Designing a minibinder against a thiol-disulfide isomerase/thioredoxin

The target is a thiol-disulfide isomerase/thioredoxin from Actinomycetota: MLAAVAMLAGCSSDPLAEQYADGTDTNYISGDGVYKEYAPDERGEPVSFEGVSDEGAAISSEDYAGSVYVVNFWYAGCPPCRLEAPDLQQLSVDNAEAGVNFLGVNTYDQEATSQAFARKFEVTYPSILDANDVAVQFAFAESVAPNAVPTTLVLDREGRVAARWSGLLSEPSILQSMIDRVLAEES

The starting binder: SKRLRKRLQEFRDFIERFVEFLRQFDEFLRRRAEGEGQSNPEEDRKMLKAFIDNFEDMAADLADFLRQD

Structure prediction before any mutation:
């Protein structure tokens, strides 16, 4: 009798409150940004994906074959995504001559909202619209948890995830150092 | 009609954005009240500004939507 009552009380009182406890139900990562780098022998399989940008262009992982590139998971209503957008744009400009391209993956917005964000924050690199079929998010699922935005990844020349920054990009110079280390591996 | 369907879809998209904004803002306030995240005051202020900026964008989009037709 006591055990049955305790189980009923536990079930009826906790489910909704736990949805708010640590941001597991949010569309963005709450809390401080954290980062991790993977040595070449610790990297997973090359990531393969296809998508369509918010300007209608077809984009494929094969477009980046042989290059180091940066993938940023975001959406317009994500507060830390708005805070880091100028820094990501600057890093994109600073690394273009090294052959490092940036790619956004918009996880939530439709075309008009994604385009409006890019105009507002003067983002010049493309973003794939991935809210509807979730194909790119699925391709990166081993590195990016559901609703884990912002997340910024550095991919090596073989298309493997070499570095991950989860949450707000509070230290852009650290991401630059991660890019530099991956670039140096094969030159 | 195609136009009416498009207008209703645009409004539903706005409602979904607004509901998500409220959920995110509630979570932000909850985490700050409970001391989670270990943020500093400057980052909290910037985050709050980002929430307000997003709300202003949504309000402008609604105003533009209502001015059409």
């Amino acid at each position: 009798m006591l055990a049955a009552v305790a189980m009923l009380a536990g079930c009826s009182s906790d489910p909704l409150a736990e949805q708010y406890a640590d941001g597991t139900d949010t569309n963005y990562i709450s809390g401080d940004g954290v980062y991790k780098e993977y040595a070449p022998d610790e990297r997973g399989e090359p990531v393969s994906f296809e998508g369509v940008s918010d300007e209608g262009a077809a984009i494929s992982s094969e477009d980046y074959a042989g290059s180091v590139y940066v993938v940023n998971f975001w959406y317009a209503g994500c507060p830390p995504c708005r805070l880091e957008a100028p820094d990501l744009q600057q890093l994109s400009v600073d690394n273009a001559e090294a052959g490092v391209n940036f790619l956004g993956v918009n996880t939530y917005d439709q075309e008009a909202t994604s385009q409006a964000f890019a105009r507002k924050f003067e983002v010049t690199y493309p973003s794939i619209l991935d809210a509807n079929d979730v194909a790119v998010q699925f391709a990166f699922a081993e590195s990016v948890a559901p609703n884990a935005v912002p997340t910024t990844l550095v991919l090596d020349r073989e298309g493997r995830v070499a570095a991950r920054w989860s949450g707000l990009l509070s230290e852009p110079s650290i991401l630059q150092s991660m890019i530099d280390r991956v670039l140096a591996e094969e030159s | 009609s195609k136009r009416l369907r498009k207008r209703l879809q645009e409004f539903r998209d706005f409602i979904e954005r607004f509901v998500e904004f409220l959920r995110q803002f509630d979570e932000f306030l909850r985490r700050r009240a409970e001391g989670e995240g270990q943020s500093n005051p400057e980052e909290d202020r910037k985050m709050l500004k980002a929430f307000i900026d997003n709300f202003e964008d949504m309000a402008a989009d609604l105003a533009d939507f209502l001015r059409q037709d």

All structures and outcomes here are computed by a prediction model rather than measured, so real binding may differ.

The first variant is N54I, in the binder's second helix, where the asparagine rests against G77 and R82 of the target. The substitution is predicted to stabilize the complex, and the variant becomes the parent, the design on which further changes are made. The binder shifts, and isoleucine adds the target's P79 to the existing contacts. A nonpolar side chain probably suits the proline ring better than an amide does.

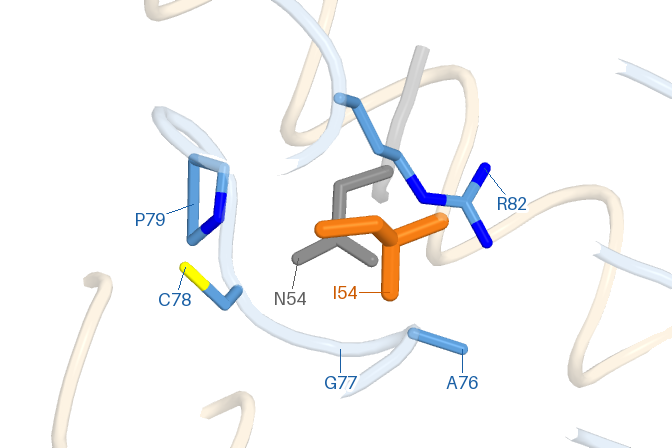
N54I near target residues G77, P79 and R82, with the old side chain in gray, the new one in orange and the target's residues in blue. Here and below, any dashes link polar atoms that lie close in one sampled model; the text follows the consensus of the predictions, so the two can differ.

R17K, in the first helix, replaces an arginine that only grazes the target's Y108 and T113. The ranking is essentially unchanged, so R17 stays. Lysine lies against Y108 and the binder moves: its Q24 reaches target P79 and its R31 forms a salt bridge with target D32, while its A50 leaves target L83. These changes may cancel out.

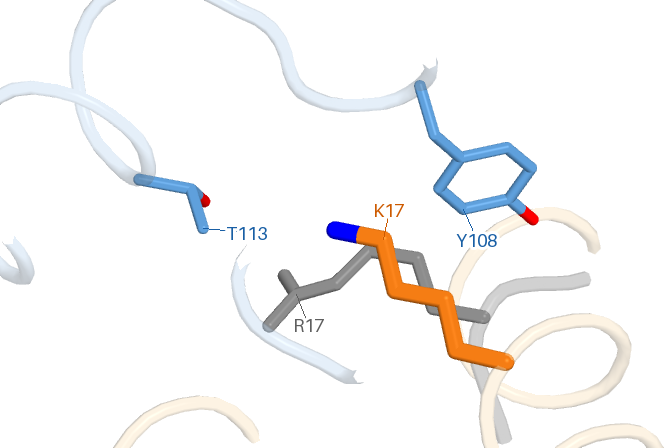
R17K beside target residues Y108 and T113.

Next is D53W, at a second-helix aspartate that forms salt bridges with the target's R82 and K120. The variant ranks far lower and is dropped. The model cannot place it on the target with confidence, so its contacts are unknown. Lost charge pairing is a likely cause, though the bulk of tryptophan could also matter.

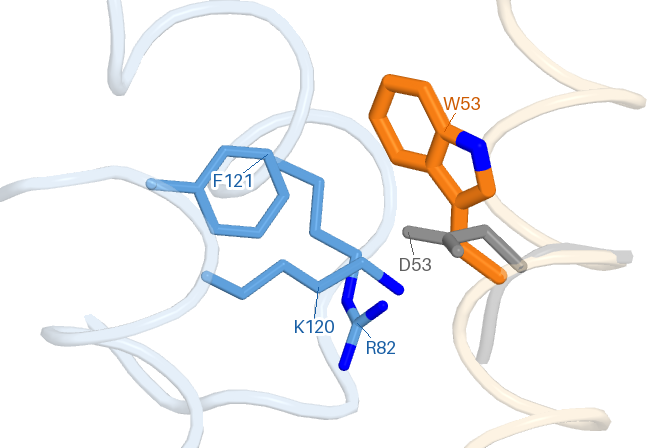
D53W laid onto the parent's pose, with target residues R82, K120 and F121.

R17N returns to the arginine at the fringe of target Y108 and T113. Predicted binding is weaker, and the parent is kept. Asparagine hydrogen bonds to Y108 and the binder's Q24 gains contact with target P79, so the contacts do not explain the loss. Arginine and lysine are both long, positive and comfortable in helices, and asparagine may lack a quality they share.

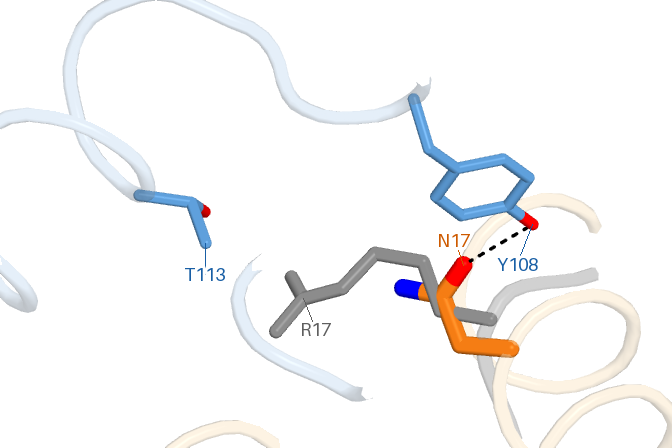
R17N with target residues Y108 and T113.

E43L changes a second-helix glutamate that has no lasting contact with the target in the parent. This variant ranks higher and is carried forward. Leucine only brushes the target's L83 and L168. In the starting design, the glutamate sat close to the target's D32, so the gain may owe as much to removing a repelling charge as to adding nonpolar surface.

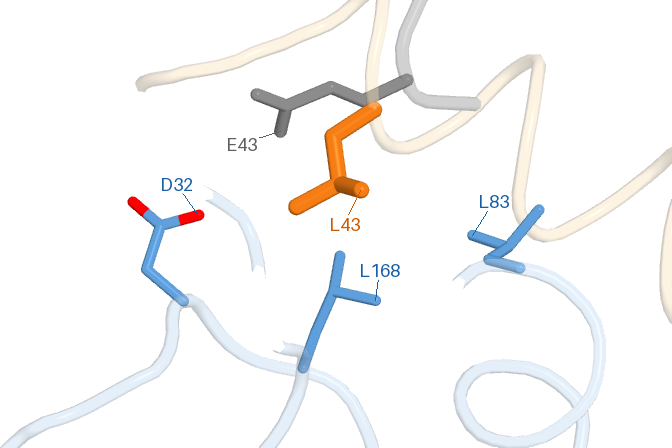
E43L among target residues D32, L83 and L168.

E16R and V19E come together in the first helix. E16 has a backbone hydrogen bond with the target's Y108, while V19 makes no consistent target contact. Predicted binding is stronger, and both substitutions enter the parent. R16 keeps that bond, also hydrogen bonds to the backbone of Y108, and packs against the tyrosine. E19 stays clear of the target. The arginine is the more obvious explanation, but neither change is tested alone.

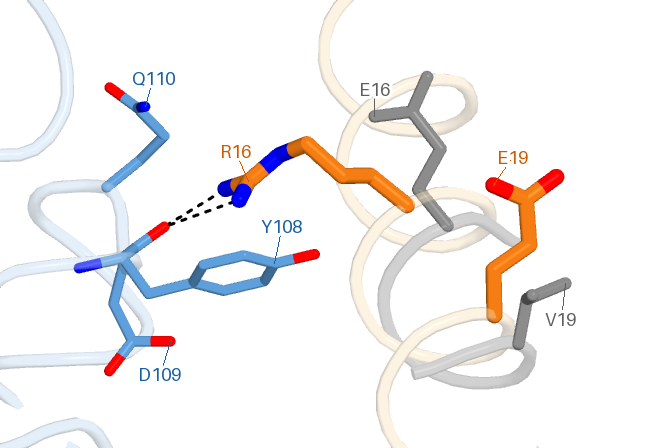
The E16R and V19E variant, with target residues Y108, D109 and Q110.

The next variant combines R31K in the first helix with A50D in the second. R31 leans on the target's Y28, and A50 on its P79. The pair is predicted to destabilize the complex severely and is discarded. K31 loses its hold on the target, while D50 sits against P79, R82 and L83. Pressing a charge against proline and leucine may be costly even with an arginine nearby, although the lost Y28 contact could contribute.

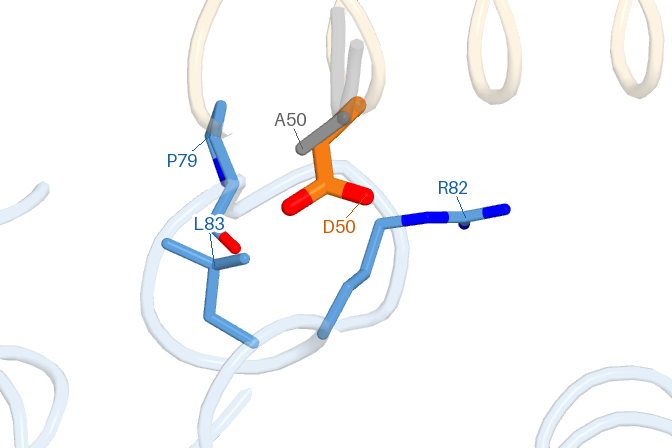
A50D against target residues P79, R82 and L83.

N40D alters a loop residue of the binder that has no regular contact with the target. The variant ranks about level with the parent, which keeps N40. Aspartate makes no lasting contact either, so the added charge is probably too remote to matter.

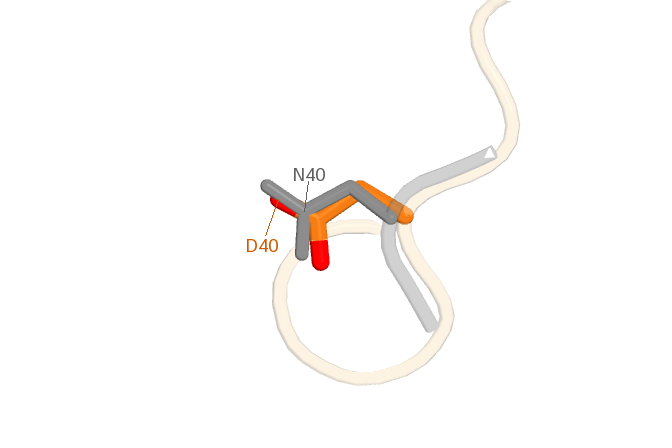
N40D, with no target residue close enough to be drawn.

D13E lengthens a first-helix side chain that just skims the target's Q110 and T113. Predicted binding holds steady, and the change is not adopted. Glutamate reaches far enough to rest on Q110, but this contact at the edge of the interface seems to be worth little.

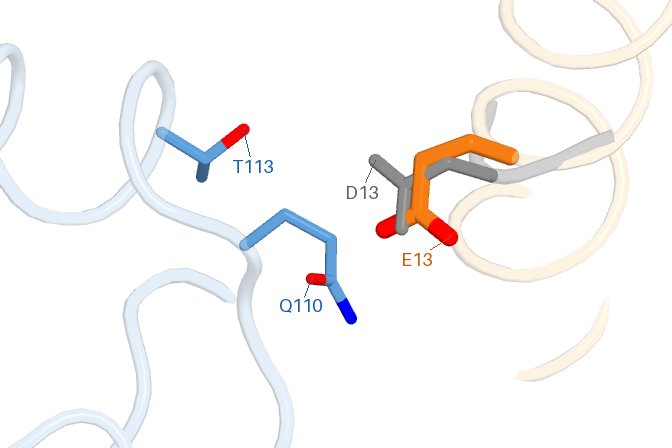
D13E near target residues Q110 and T113.

Q24N and M47L change one residue in each helix. Q24 hydrogen bonds to the target's Y75, and M47 lies over its P79, P80 and L83. Together they are predicted to stabilize the complex, giving a new parent. L47 covers the same residues as methionine. N24 keeps the Y75 bond, hydrogen bonds to the backbone of target N27 and packs against target Y28. The binder's E20 also gains a hydrogen bond and packing with N27, and its E27 meets target T26. The shorter amide may let the first helix settle against this loop, though leucine could share the credit.

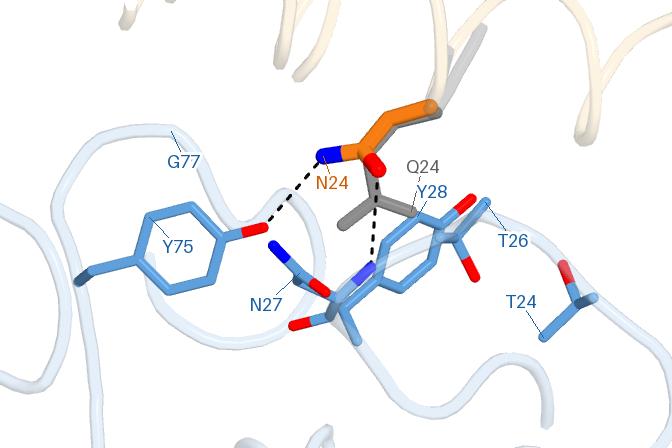
Q24N with target residues T26, N27, Y28 and Y75.

E20F is tried with I54M. In the first helix, E20 hydrogen bonds to the target's N27 and Y75 and packs against these and Y108. In the second, I54 touches target G77, P79 and R82. Predicted binding is much weaker, so neither change is kept. F20 retains the packing without the hydrogen bonds, and M54 loses P79. Since the original asparagine also missed P79, that contact may matter, but a wholly nonpolar ring at position 20 could be responsible too.

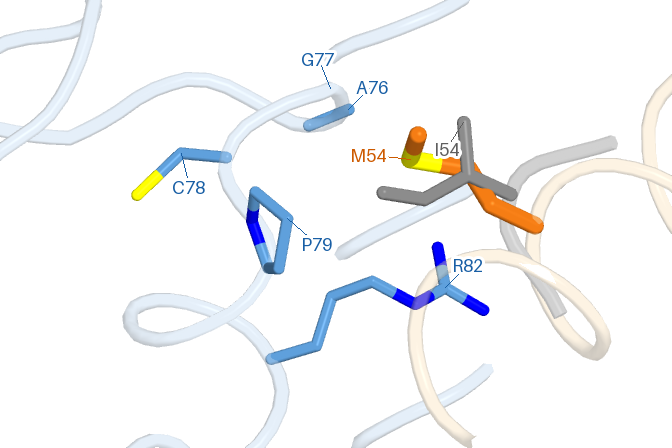
I54M beside target residues G77, P79 and R82.

D57L replaces the other second-helix aspartate that pairs with the target's R82 and K120. It ranks far below the parent and is set aside. Leucine makes only glancing contact with R82, and the salt bridges are gone. As at position 53, this basic patch appears to need a negative partner.

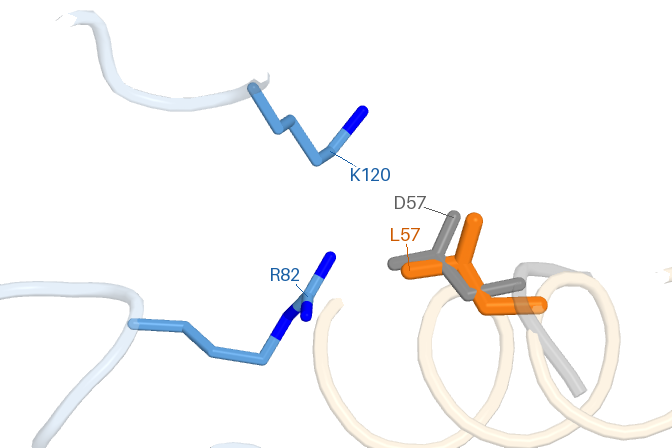
D57L with target residues R82 and K120.

N24R and D57E follow. N24 hydrogen bonds to target Y75 and the N27 backbone and rests on Y28, while D57 pairs with target R82 and K120. A large destabilization is predicted, and the parent stands. E57 keeps the salt bridges, and R24 still contacts Y28 and Y75, but the binder shifts. Its E27 gains target Y28, while positions 20 and 24 lose N27 and R16 loses a backbone hydrogen bond with target Y108. Arginine may be too long for this spot, though the longer acid at 57 cannot be cleared.

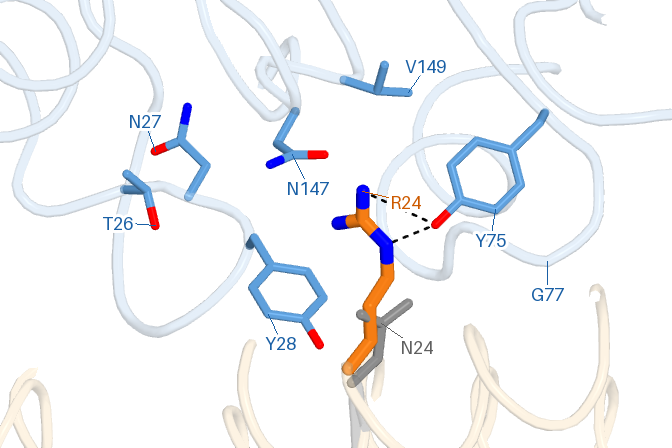
N24R among target residues N27, Y28 and Y75.

E20Y and N24T change first-helix neighbors that both hydrogen bond to the target's N27 and Y75. The variant ranks lower and is not retained. Both new residues hydrogen bond to N27, Y20 preserves the glutamate's packing, T24 still touches target Y28, and the binder's R17 gains target Y108. Neither new residue bonds to Y75, however, which may explain the decline.

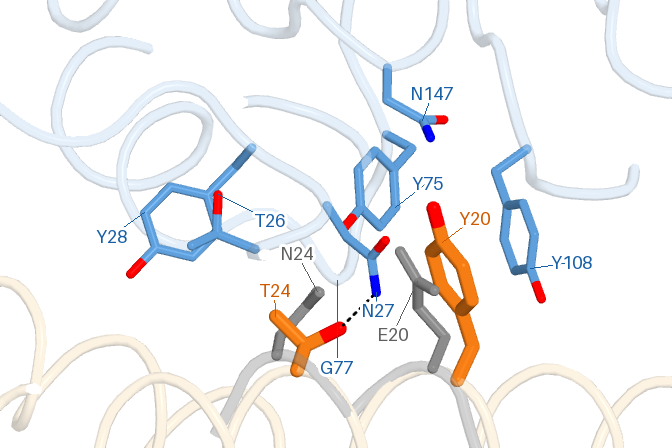
E20Y and N24T with target residues N27, Y28, Y75 and Y108.

E20R and N24D replace the same partners of target N27 and Y75. There is no appreciable change in predicted binding, and the parent remains. Both new residues hydrogen bond to Y75. D24 also bonds to N27, including its backbone, and packs along target T26, N27 and Y28, while the binder's R17 bonds to target T113. Preserving the polar network seems to matter more than the particular charges, although the substitutions could be offsetting each other.

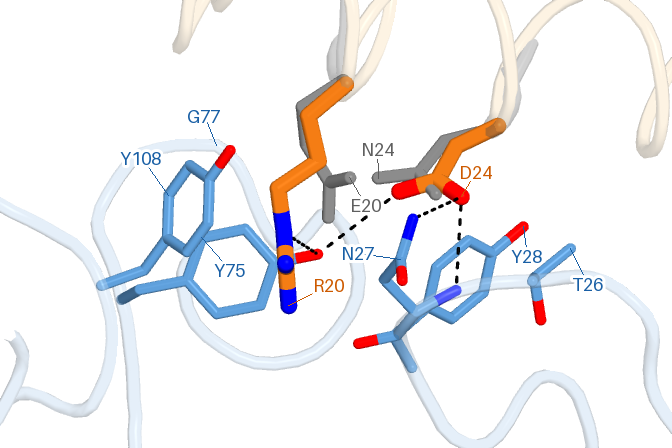
E20R and N24D with target residues T26, N27, Y28 and Y75.

E20Q removes the charge from the glutamate that hydrogen bonds to target N27 and Y75. The variant ties with the parent, near enough, and E20 stays. Glutamine packs against N27, Y75 and Y108 without those bonds, and the binder's R17 picks up Y108. Neither the charge nor the hydrogen bonds of E20 appear essential, at least while N24 is present.

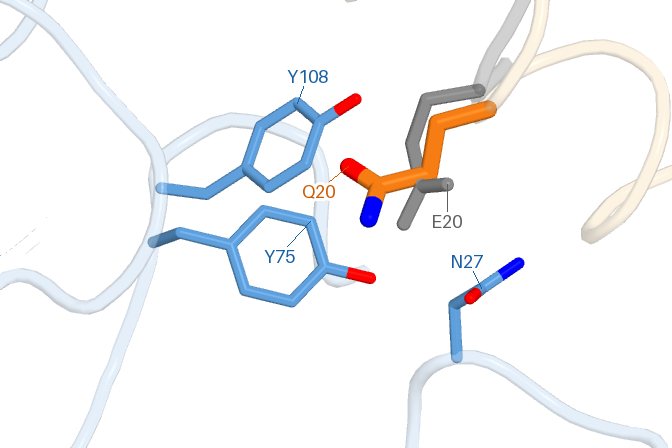
E20Q beside target residues N27, Y75 and Y108.

The best design carries E16R, V19E, Q24N, E43L, M47L and N54I. It ranks far higher than the starting binder, and its interface is predicted with confidence.

Its sequence: SKRLRKRLQEFRDFIRRFEEFLRNFDEFLRRRAEGEGQSNPELDRKLLKAFIDIFEDMAADLADFLRQD

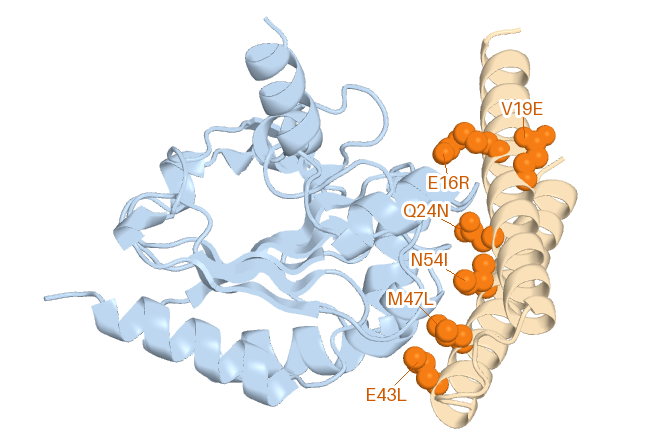
The final complex, with the target in pale blue, the binder in pale orange and side chains that differ from the start as orange spheres.

Along the binder's second helix, the predictions favor nonpolar side chains next to a pair of acids. L47, A50, F51 and I54 gather around the target's P79, and L43 reaches target G31 and L168. D53 and D57 pair with the target's R82 and K120, and replacing either with a hydrophobic residue is predicted to weaken binding greatly. Aspartate at 50 and methionine at 54 also look risky, though each is seen only alongside another change.

Along the first helix, the predictions favor a short polar residue at 24, asparagine or possibly aspartate, that can hydrogen bond to the target's Y75 and N27 backbone. Position 20 accepts glutamate or glutamine, and arginine when paired with D24. Near target Y108, the favored design has arginine at 16, and position 17 does better with arginine or lysine than with asparagine. Aromatic rings at 20 and arginine or threonine at 24 are best treated with caution, as they appear only in double substitutions that rank lower.